Tuning a nanobody against a putative quinol monooxygenase

The target is a putative quinol monooxygenase from Maridesulfovibrio sp., possibly just one domain of the full protein. The binding site is largely helical, bordered by loops and a strand, and mixes charged and hydrophobic side chains. The binder is a 112-residue nanobody.

Target sequence: MTARIKAKSGCVDELRARLEKSVGGCAGQEGLLIYYLHQDKDDPALFMVYGHFSSEASYRMHMDSELLRKTYDDIVGLVESLPEVKFWTMLEKTGV

Starting nanobody: EVQLVESGGGLVQAGGSLRLSCVASGITISNGVLAWYRQPPGNERDWVATIARTKTGYADSVKGRFTVSRDNAKNTLYLQMNSLEPEDTATYYCWDLEYVIWGQGTLVTVSS

Backbone model:
């Protein structure tokens, strides 16, 4: 799963703080294998979350969590668009 | 089966109003994160508005003119569009974040 999120003008620092807190709060969630927050190198208002879930059911359980519901309430006023979410099938990996 | 079905589009003169509906089936939307997008003729889809559990967000181009809302009893998402401009002409889609699913769209045409 990838999700791309862009902050409104003047909201970059607050959006970043909310996203960092949300990602940190996801530690230990069952079925959440990788959950990494990124900031674009050229556009500081653009963020990307890379998520690796054990199943689609794990993704839906993550999205239904109190933490995620609160996260979206906190950020909808800070963003220029809803996160662009896309599912991917992992074909190959190197590393861990 | 999860479905989103938009309705309420049509032809309206500039300065007019419309309310779009998006009826969900196969899921309950009362706590979901849902959004409206629009696709102007010959262009990409643009975000319009989002409703989360208790909060809403809007694109700058529609802020103050459009209102997103949800009726839990009818499992329906709404978009109230006021002070319509020709630039608002588009096919409007609703979208659900959890299921990553689109509706089929409803066409809004704003004449000058």

Residues are numbered sequentially along each chain, without an antibody numbering scheme. All structures and outcomes here are computed from models of the interface, and none is measured.

At the start, the nanobody's CDR2 loop sits over target Asp73, CDR1 lies by target Arg69 and Tyr72, and CDR3 runs along target Tyr59, Arg60 and Met63 toward Phe87. Every mutation is in the nanobody. Each mutant is built on and compared with the reference, the top design up to that point, beginning with the starting sequence.

1. Consider Thr54Ala/Tyr99Asn. Relative to the reference, predicted affinity is essentially unchanged. In CDR2, alanine gives up the threonine's side-chain hydrogen bond to target Asp73 but keeps the one made by the backbone. In CDR3, asparagine loses the tyrosine's contact with target Arg60. Neither lost interaction seems essential, and the reference stays.

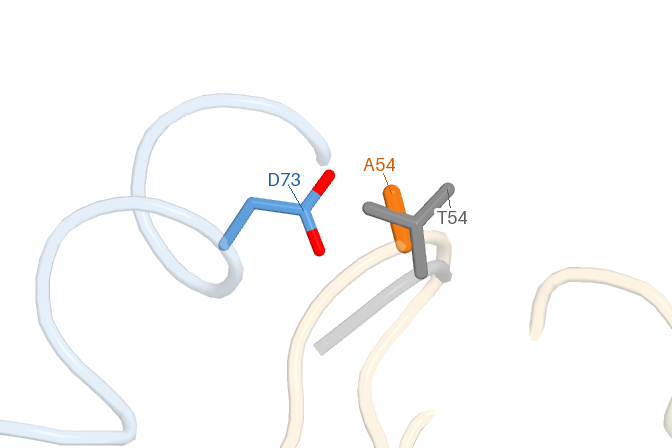
Thr54Ala beside target Asp73, with the old side chain in gray, the new one in orange and target residues in blue. Only one of the repeated predictions is pictured each time, with dashes for its possible hydrogen bonds; a bond that most other predictions lack is treated as absent in the text.

2. The Gly57Tyr/Tyr99Trp mutant is predicted to perform far worse than the reference. Gly57 in CDR2 only grazes target Val76, and Tyr99 rests against target Arg60. With larger aromatics at both positions, the model cannot place the nanobody reliably, so there are no new contacts to read. Crowding is plausible, but either mutation could be responsible.

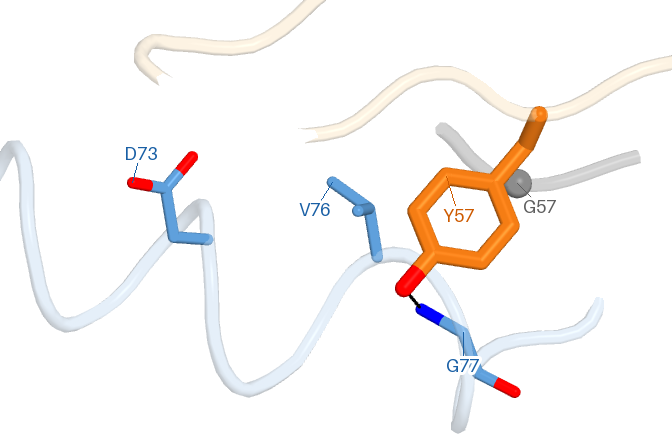
Gly57Tyr with target Asp73, Val76 and Gly77.

3. When introduced into CDR3, Val100Arg improves predicted binding. Arginine leans on target Phe87 as valine did. Elsewhere, binder Leu97 gains contact with target Leu82, while binder Arg53 stops packing against target Arg69. Arginine's long chain may suit the aromatic surface, though the contacts do not clearly explain the gain. This mutant becomes the reference.

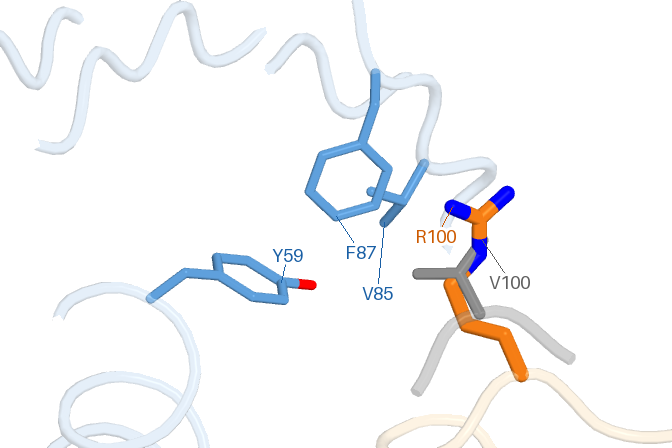
Val100Arg with target Tyr59, Val85 and Phe87.

4. Against the reference, Thr54Asn/Tyr58Lys likely ties on binding. Asn54 reproduces the threonine's hydrogen bonds to target Asp73 and adds some packing. Position 58, also in CDR2, bonds to target Lys8 through its backbone, which lysine supplies as well as tyrosine. Neither mutation is kept.

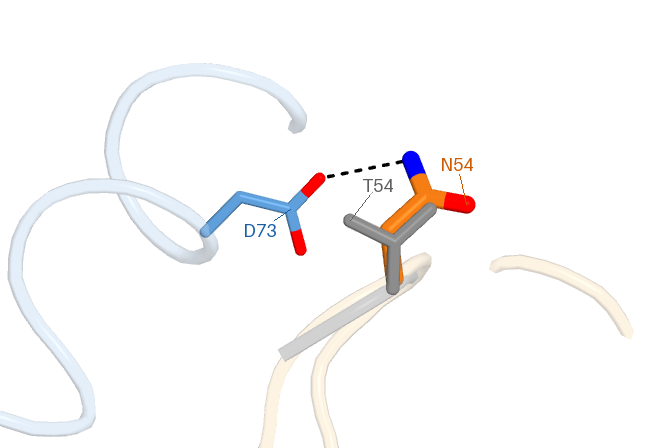
Thr54Asn beside target Asp73.

5. Consider Gly57Pro/Glu98Arg, which lowers predicted affinity. Locally, both look attractive: proline presses on target Val76, and Arg98 in CDR3 turns a repulsion from target Asp64 into a salt bridge while touching Met63. But CDR2 contacts rearrange, with binder Ala52 trading target Tyr72 and Asp73 for Val76, and binder Thr50 losing target Leu82. The rigid proline may reshape the loop, though its effect is not isolated.

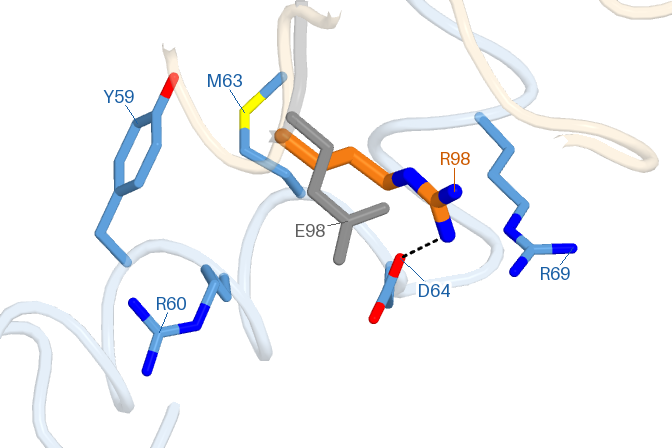
Glu98Arg with target Arg60, Met63 and Asp64.

6. In the model, the Thr54Ala/Tyr58Ile mutant performs on par with the reference. Ala54 keeps the backbone hydrogen bond to target Asp73, and Ile58 keeps the one to target Lys8. Both positions have now tolerated quite different side chains, suggesting that their backbones do most of the work. The reference is unchanged.

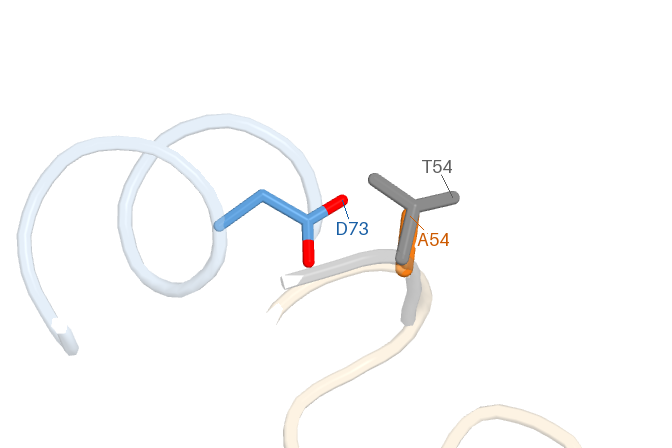
Thr54Ala next to target Asp73.

7. Introducing Asn31Asp into CDR1 has no appreciable effect on predicted binding. An acid might be expected to pair with nearby target Arg69, but aspartate merely brushes it, as asparagine does. Binder Arg53 also loses a salt bridge to target Asp73. The mutation is not carried forward.

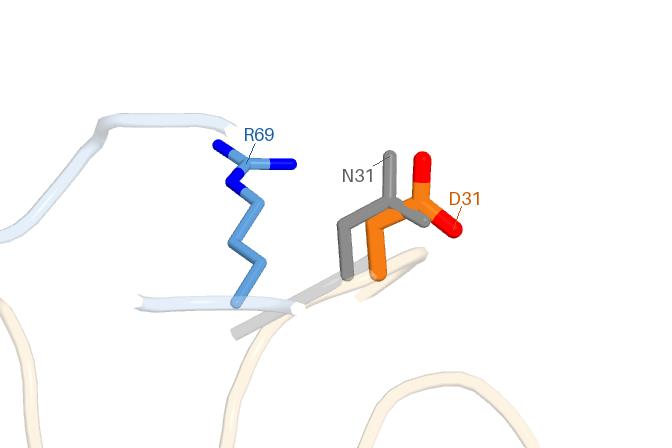
Asn31Asp beside target Arg69.

8. Against the reference, Ala52Thr/Glu98Gln likely wins on binding. Thr52 retains alanine's contacts with target Tyr72 and Asp73, reaches Val76 and hydrogen-bonds to Asp73. Gln98 removes the negative charge beside target Asp64 and hydrogen-bonds to it instead, while also bonding to the Arg60 backbone and lying against Arg60 and Met63. Binder Leu97 gains a backbone hydrogen bond to target Tyr59. Both mutations make chemical sense, and they enter the new reference together.

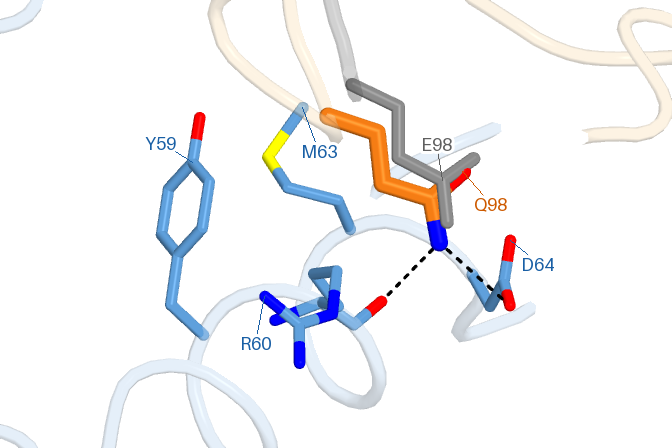
Glu98Gln with target Tyr59, Arg60, Met63 and Asp64.

9. Consider Asn31Asp on this updated reference. Predicted affinity is lowered. Asn31 now lies against target Arg69, and aspartate replaces that contact with a backbone hydrogen bond, forming no salt bridge. Over in CDR3, binder Leu97 loses its bond to target Tyr59 and its contacts with Leu82 and Val85. A previously neutral mutation can apparently become costly once the surrounding fit changes.

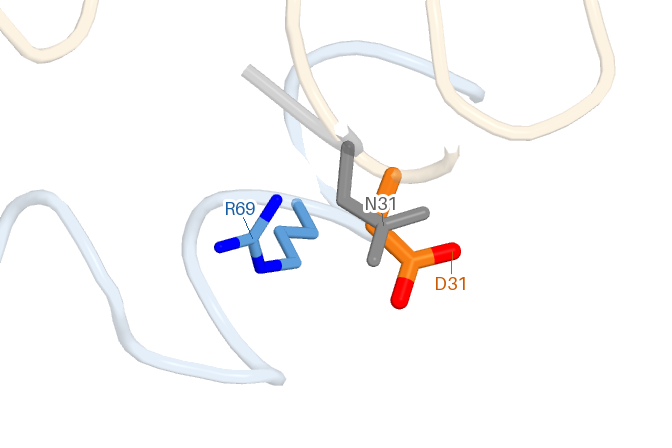
Asn31Asp and target Arg69.

10. The Val33Leu mutant is expected to perform far worse than the reference. Either side chain at this CDR1 position contacts target Tyr72, but with leucine the binder's Arg53 and Thr54 lose packing against target Arg69 and Asp73, and its Leu97 loses the bond to target Tyr59. The longer side chain may act as a wedge, disturbing both neighboring loops.

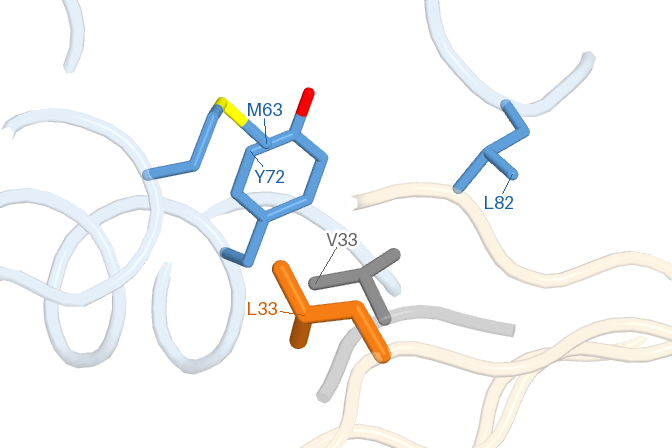
Val33Leu with target Met63, Tyr72 and Leu82.

11. When introduced together, Val33Ala/Arg100Tyr severely impairs predicted binding. Alanine loses target Tyr72 and only skims Leu82. Tyr100 keeps the arginine's contacts with target Tyr59 and Phe87 and adds a hydrogen bond to Glu56, while binder Gln98 loses its bond to target Asp64. The blame cannot be divided, but alongside the leucine result, this suggests that position 33 needs something valine-sized.

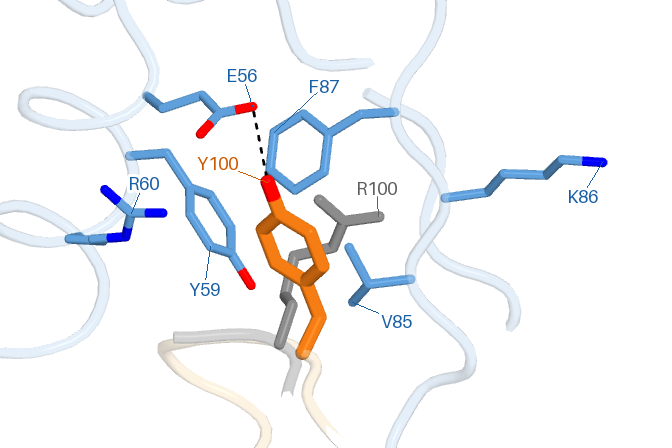
Arg100Tyr with target Glu56, Tyr59 and Phe87.

12. Against the reference, Gly57Asp/Arg100Glu likely loses on binding by a wide margin. Yet Asp57 forms a salt bridge with target Lys8 and contacts Val76, and Glu100 pairs with target Arg60 and hydrogen-bonds to Tyr59. Meanwhile, binder Thr52 and Arg53 lose packing against target Asp73 and Arg69, and the bond from binder Leu97 to target Tyr59 disappears. The new ion pairs may come at the expense of the central fit.

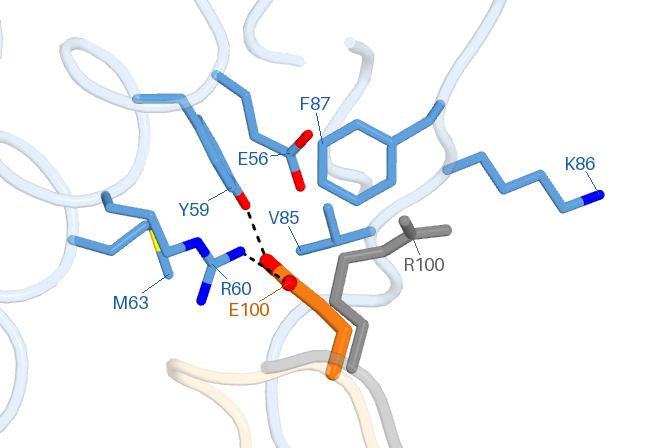
Arg100Glu with target Glu56, Tyr59, Arg60 and Phe87.

13. Consider Thr28Asp/Gly57Ser, which raises predicted affinity. Position 28 in CDR1 has no consistent contact with the target before or after. Ser57 settles against target Val76, which glycine hardly reached, and hydrogen-bonds to its backbone. The contacts point to serine, although an indirect contribution from Asp28 cannot be excluded. Both are carried into the new reference.

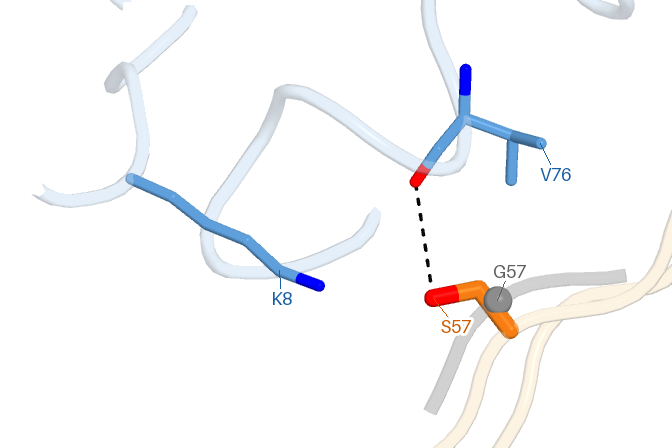
Gly57Ser with target Lys8 and Val76.

14. The Lys55Asn/Leu97Met mutant is predicted to match the reference. In CDR2, Asn55 exchanges the lysine's packing against target Asp73 and Val76 for a hydrogen bond to the Asp73 backbone. Met97 preserves the bond to target Tyr59 and the hydrophobic contacts with Met63, Tyr72, Leu82 and Val85, and also reaches Pro83. Methionine seems an adequate stand-in here, but the reference stays.

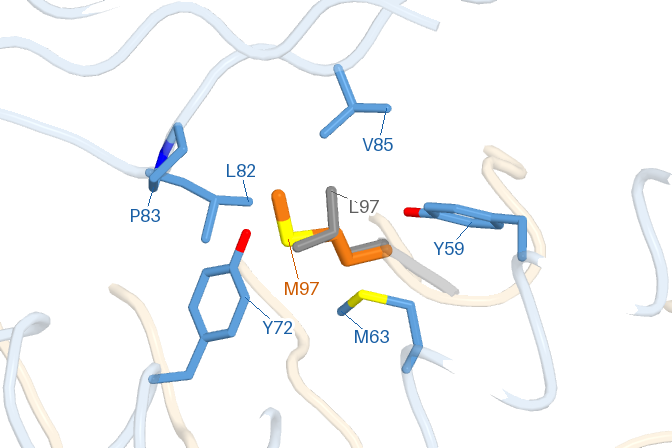
Leu97Met with target Tyr59, Met63, Tyr72, Leu82, Pro83 and Val85.

15. Introducing Asn31Ser/Trp95Tyr weakens predicted binding. Ser31 hydrogen-bonds to target Arg69 where asparagine rested against it. In CDR3, Tyr95 makes firmer contact with target Leu82 than tryptophan did, and binder Arg100 gains a salt bridge to target Glu56. These mostly favorable changes do not explain the loss.

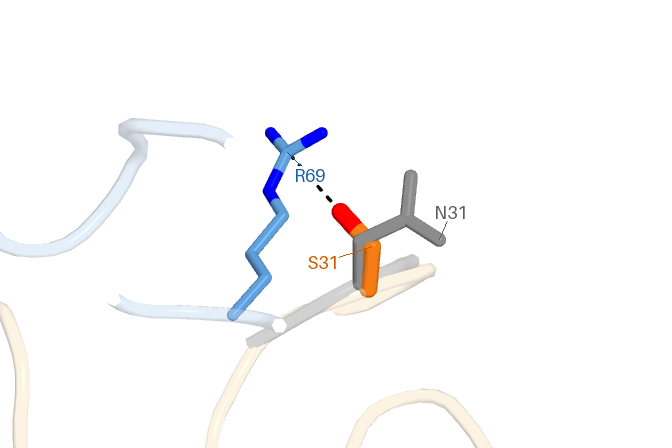
Asn31Ser beside target Arg69.

16. Against the reference, Arg53Glu/Leu97Met likely loses on binding. Glu53 in CDR2 ends a like-charge encounter with target Arg69 but forfeits the salt bridges to Glu66 and Asp73. Met97 now touches only target Leu68 and Tyr72, and binder Gln98 loses its packing against target Arg60 and Met63. Since Leu97Met was tolerated with a different partner, the charge reversal is the likelier cause.

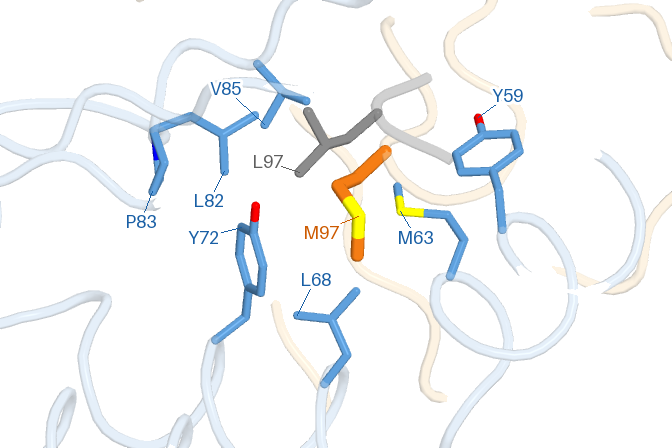
Leu97Met with target Met63, Leu68, Tyr72 and Leu82.

17. Consider Gln98Ser. Computed affinity is about level with the reference. Serine gives up the glutamine's contacts with target Arg60 and Met63 but keeps a hydrogen bond to Asp64. A neutral hydrogen-bonding partner for that acid may matter more than side-chain length. Gln98 is retained.

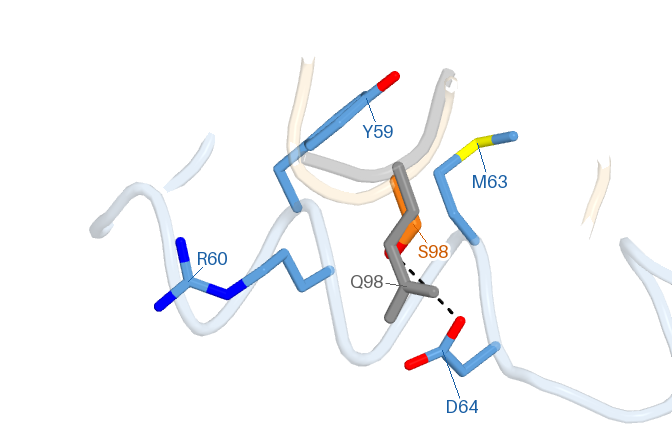
Gln98Ser with target Arg60, Met63 and Asp64.

18. In the model, the Thr52Val/Tyr99Arg mutant performs far worse than the reference. Valine has threonine's shape and still contacts target Tyr72 and Val76, but lacks the hydroxyl that bonds to Asp73. Arg99 leaves target Arg60 and brings a positive charge close to Arg69. Binder Leu97 also loses its bond to target Tyr59. Either mutation could be costly, and neither is kept.

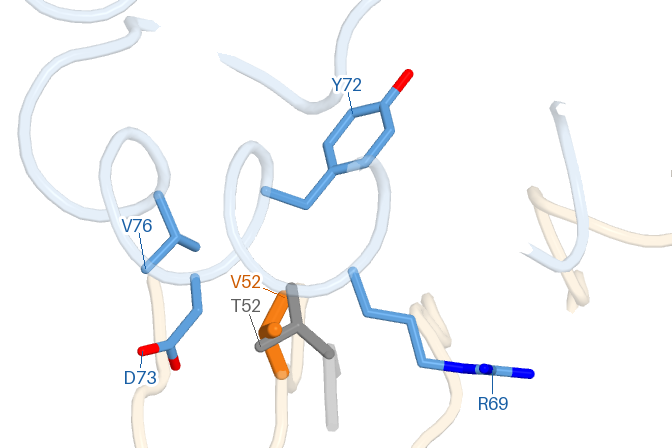
Thr52Val with target Arg69, Tyr72, Asp73 and Val76.

The best design overall is mutant 13, which carries Thr28Asp/Ala52Thr/Gly57Ser/Glu98Gln/Val100Arg. It is predicted to bind far better than the starting nanobody, with a confidently modelled interface.

Final nanobody: EVQLVESGGGLVQAGGSLRLSCVASGIDISNGVLAWYRQPPGNERDWVATITRTKTSYADSVKGRFTVSRDNAKNTLYLQMNSLEPEDTATYYCWDLQYRIWGQGTLVTVSS

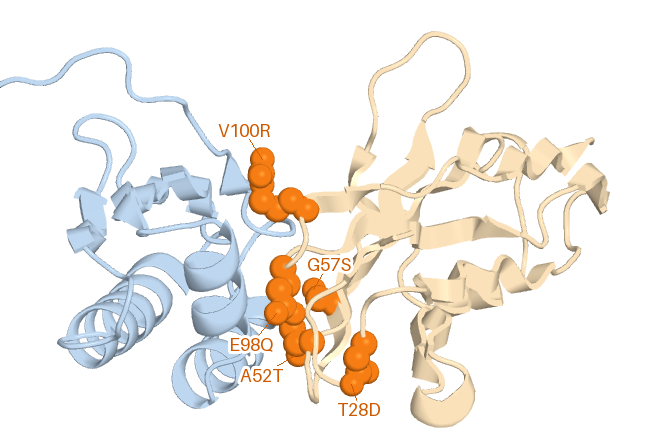
The final complex, with the target in pale blue, the nanobody in pale orange and side chains that differ from the start as orange spheres.

So what does this target want? Around its Glu66 and Asp73, the predictions favor a CDR2 that offers a positive charge at binder position 53, a small hydroxyl side chain at 52 and a backbone hydrogen bond from 54. Serine at 57 suits target Val76. The side chains at 54 and 58 appear fairly free to vary.

On the hydrophobic surface around target Tyr72, the models favor valine at binder position 33 and leucine, or possibly methionine, at 97. The backbone bond from 97 to target Tyr59 is worth watching, since it vanishes in several of the poorest mutants. Position 98 does well with a neutral polar side chain facing target Asp64, and position 100 with arginine against target Tyr59 and Phe87.

The predictions argue against leucine at 33 and aspartate at 31. With less certainty, because these came in pairs, they also disfavor alanine at 33, an acid at 53, tyrosine or glutamate at 100, tyrosine, proline or aspartate at 57, and tryptophan or arginine at 99. Across these models, an added salt bridge is a poor trade when it disturbs the existing fit.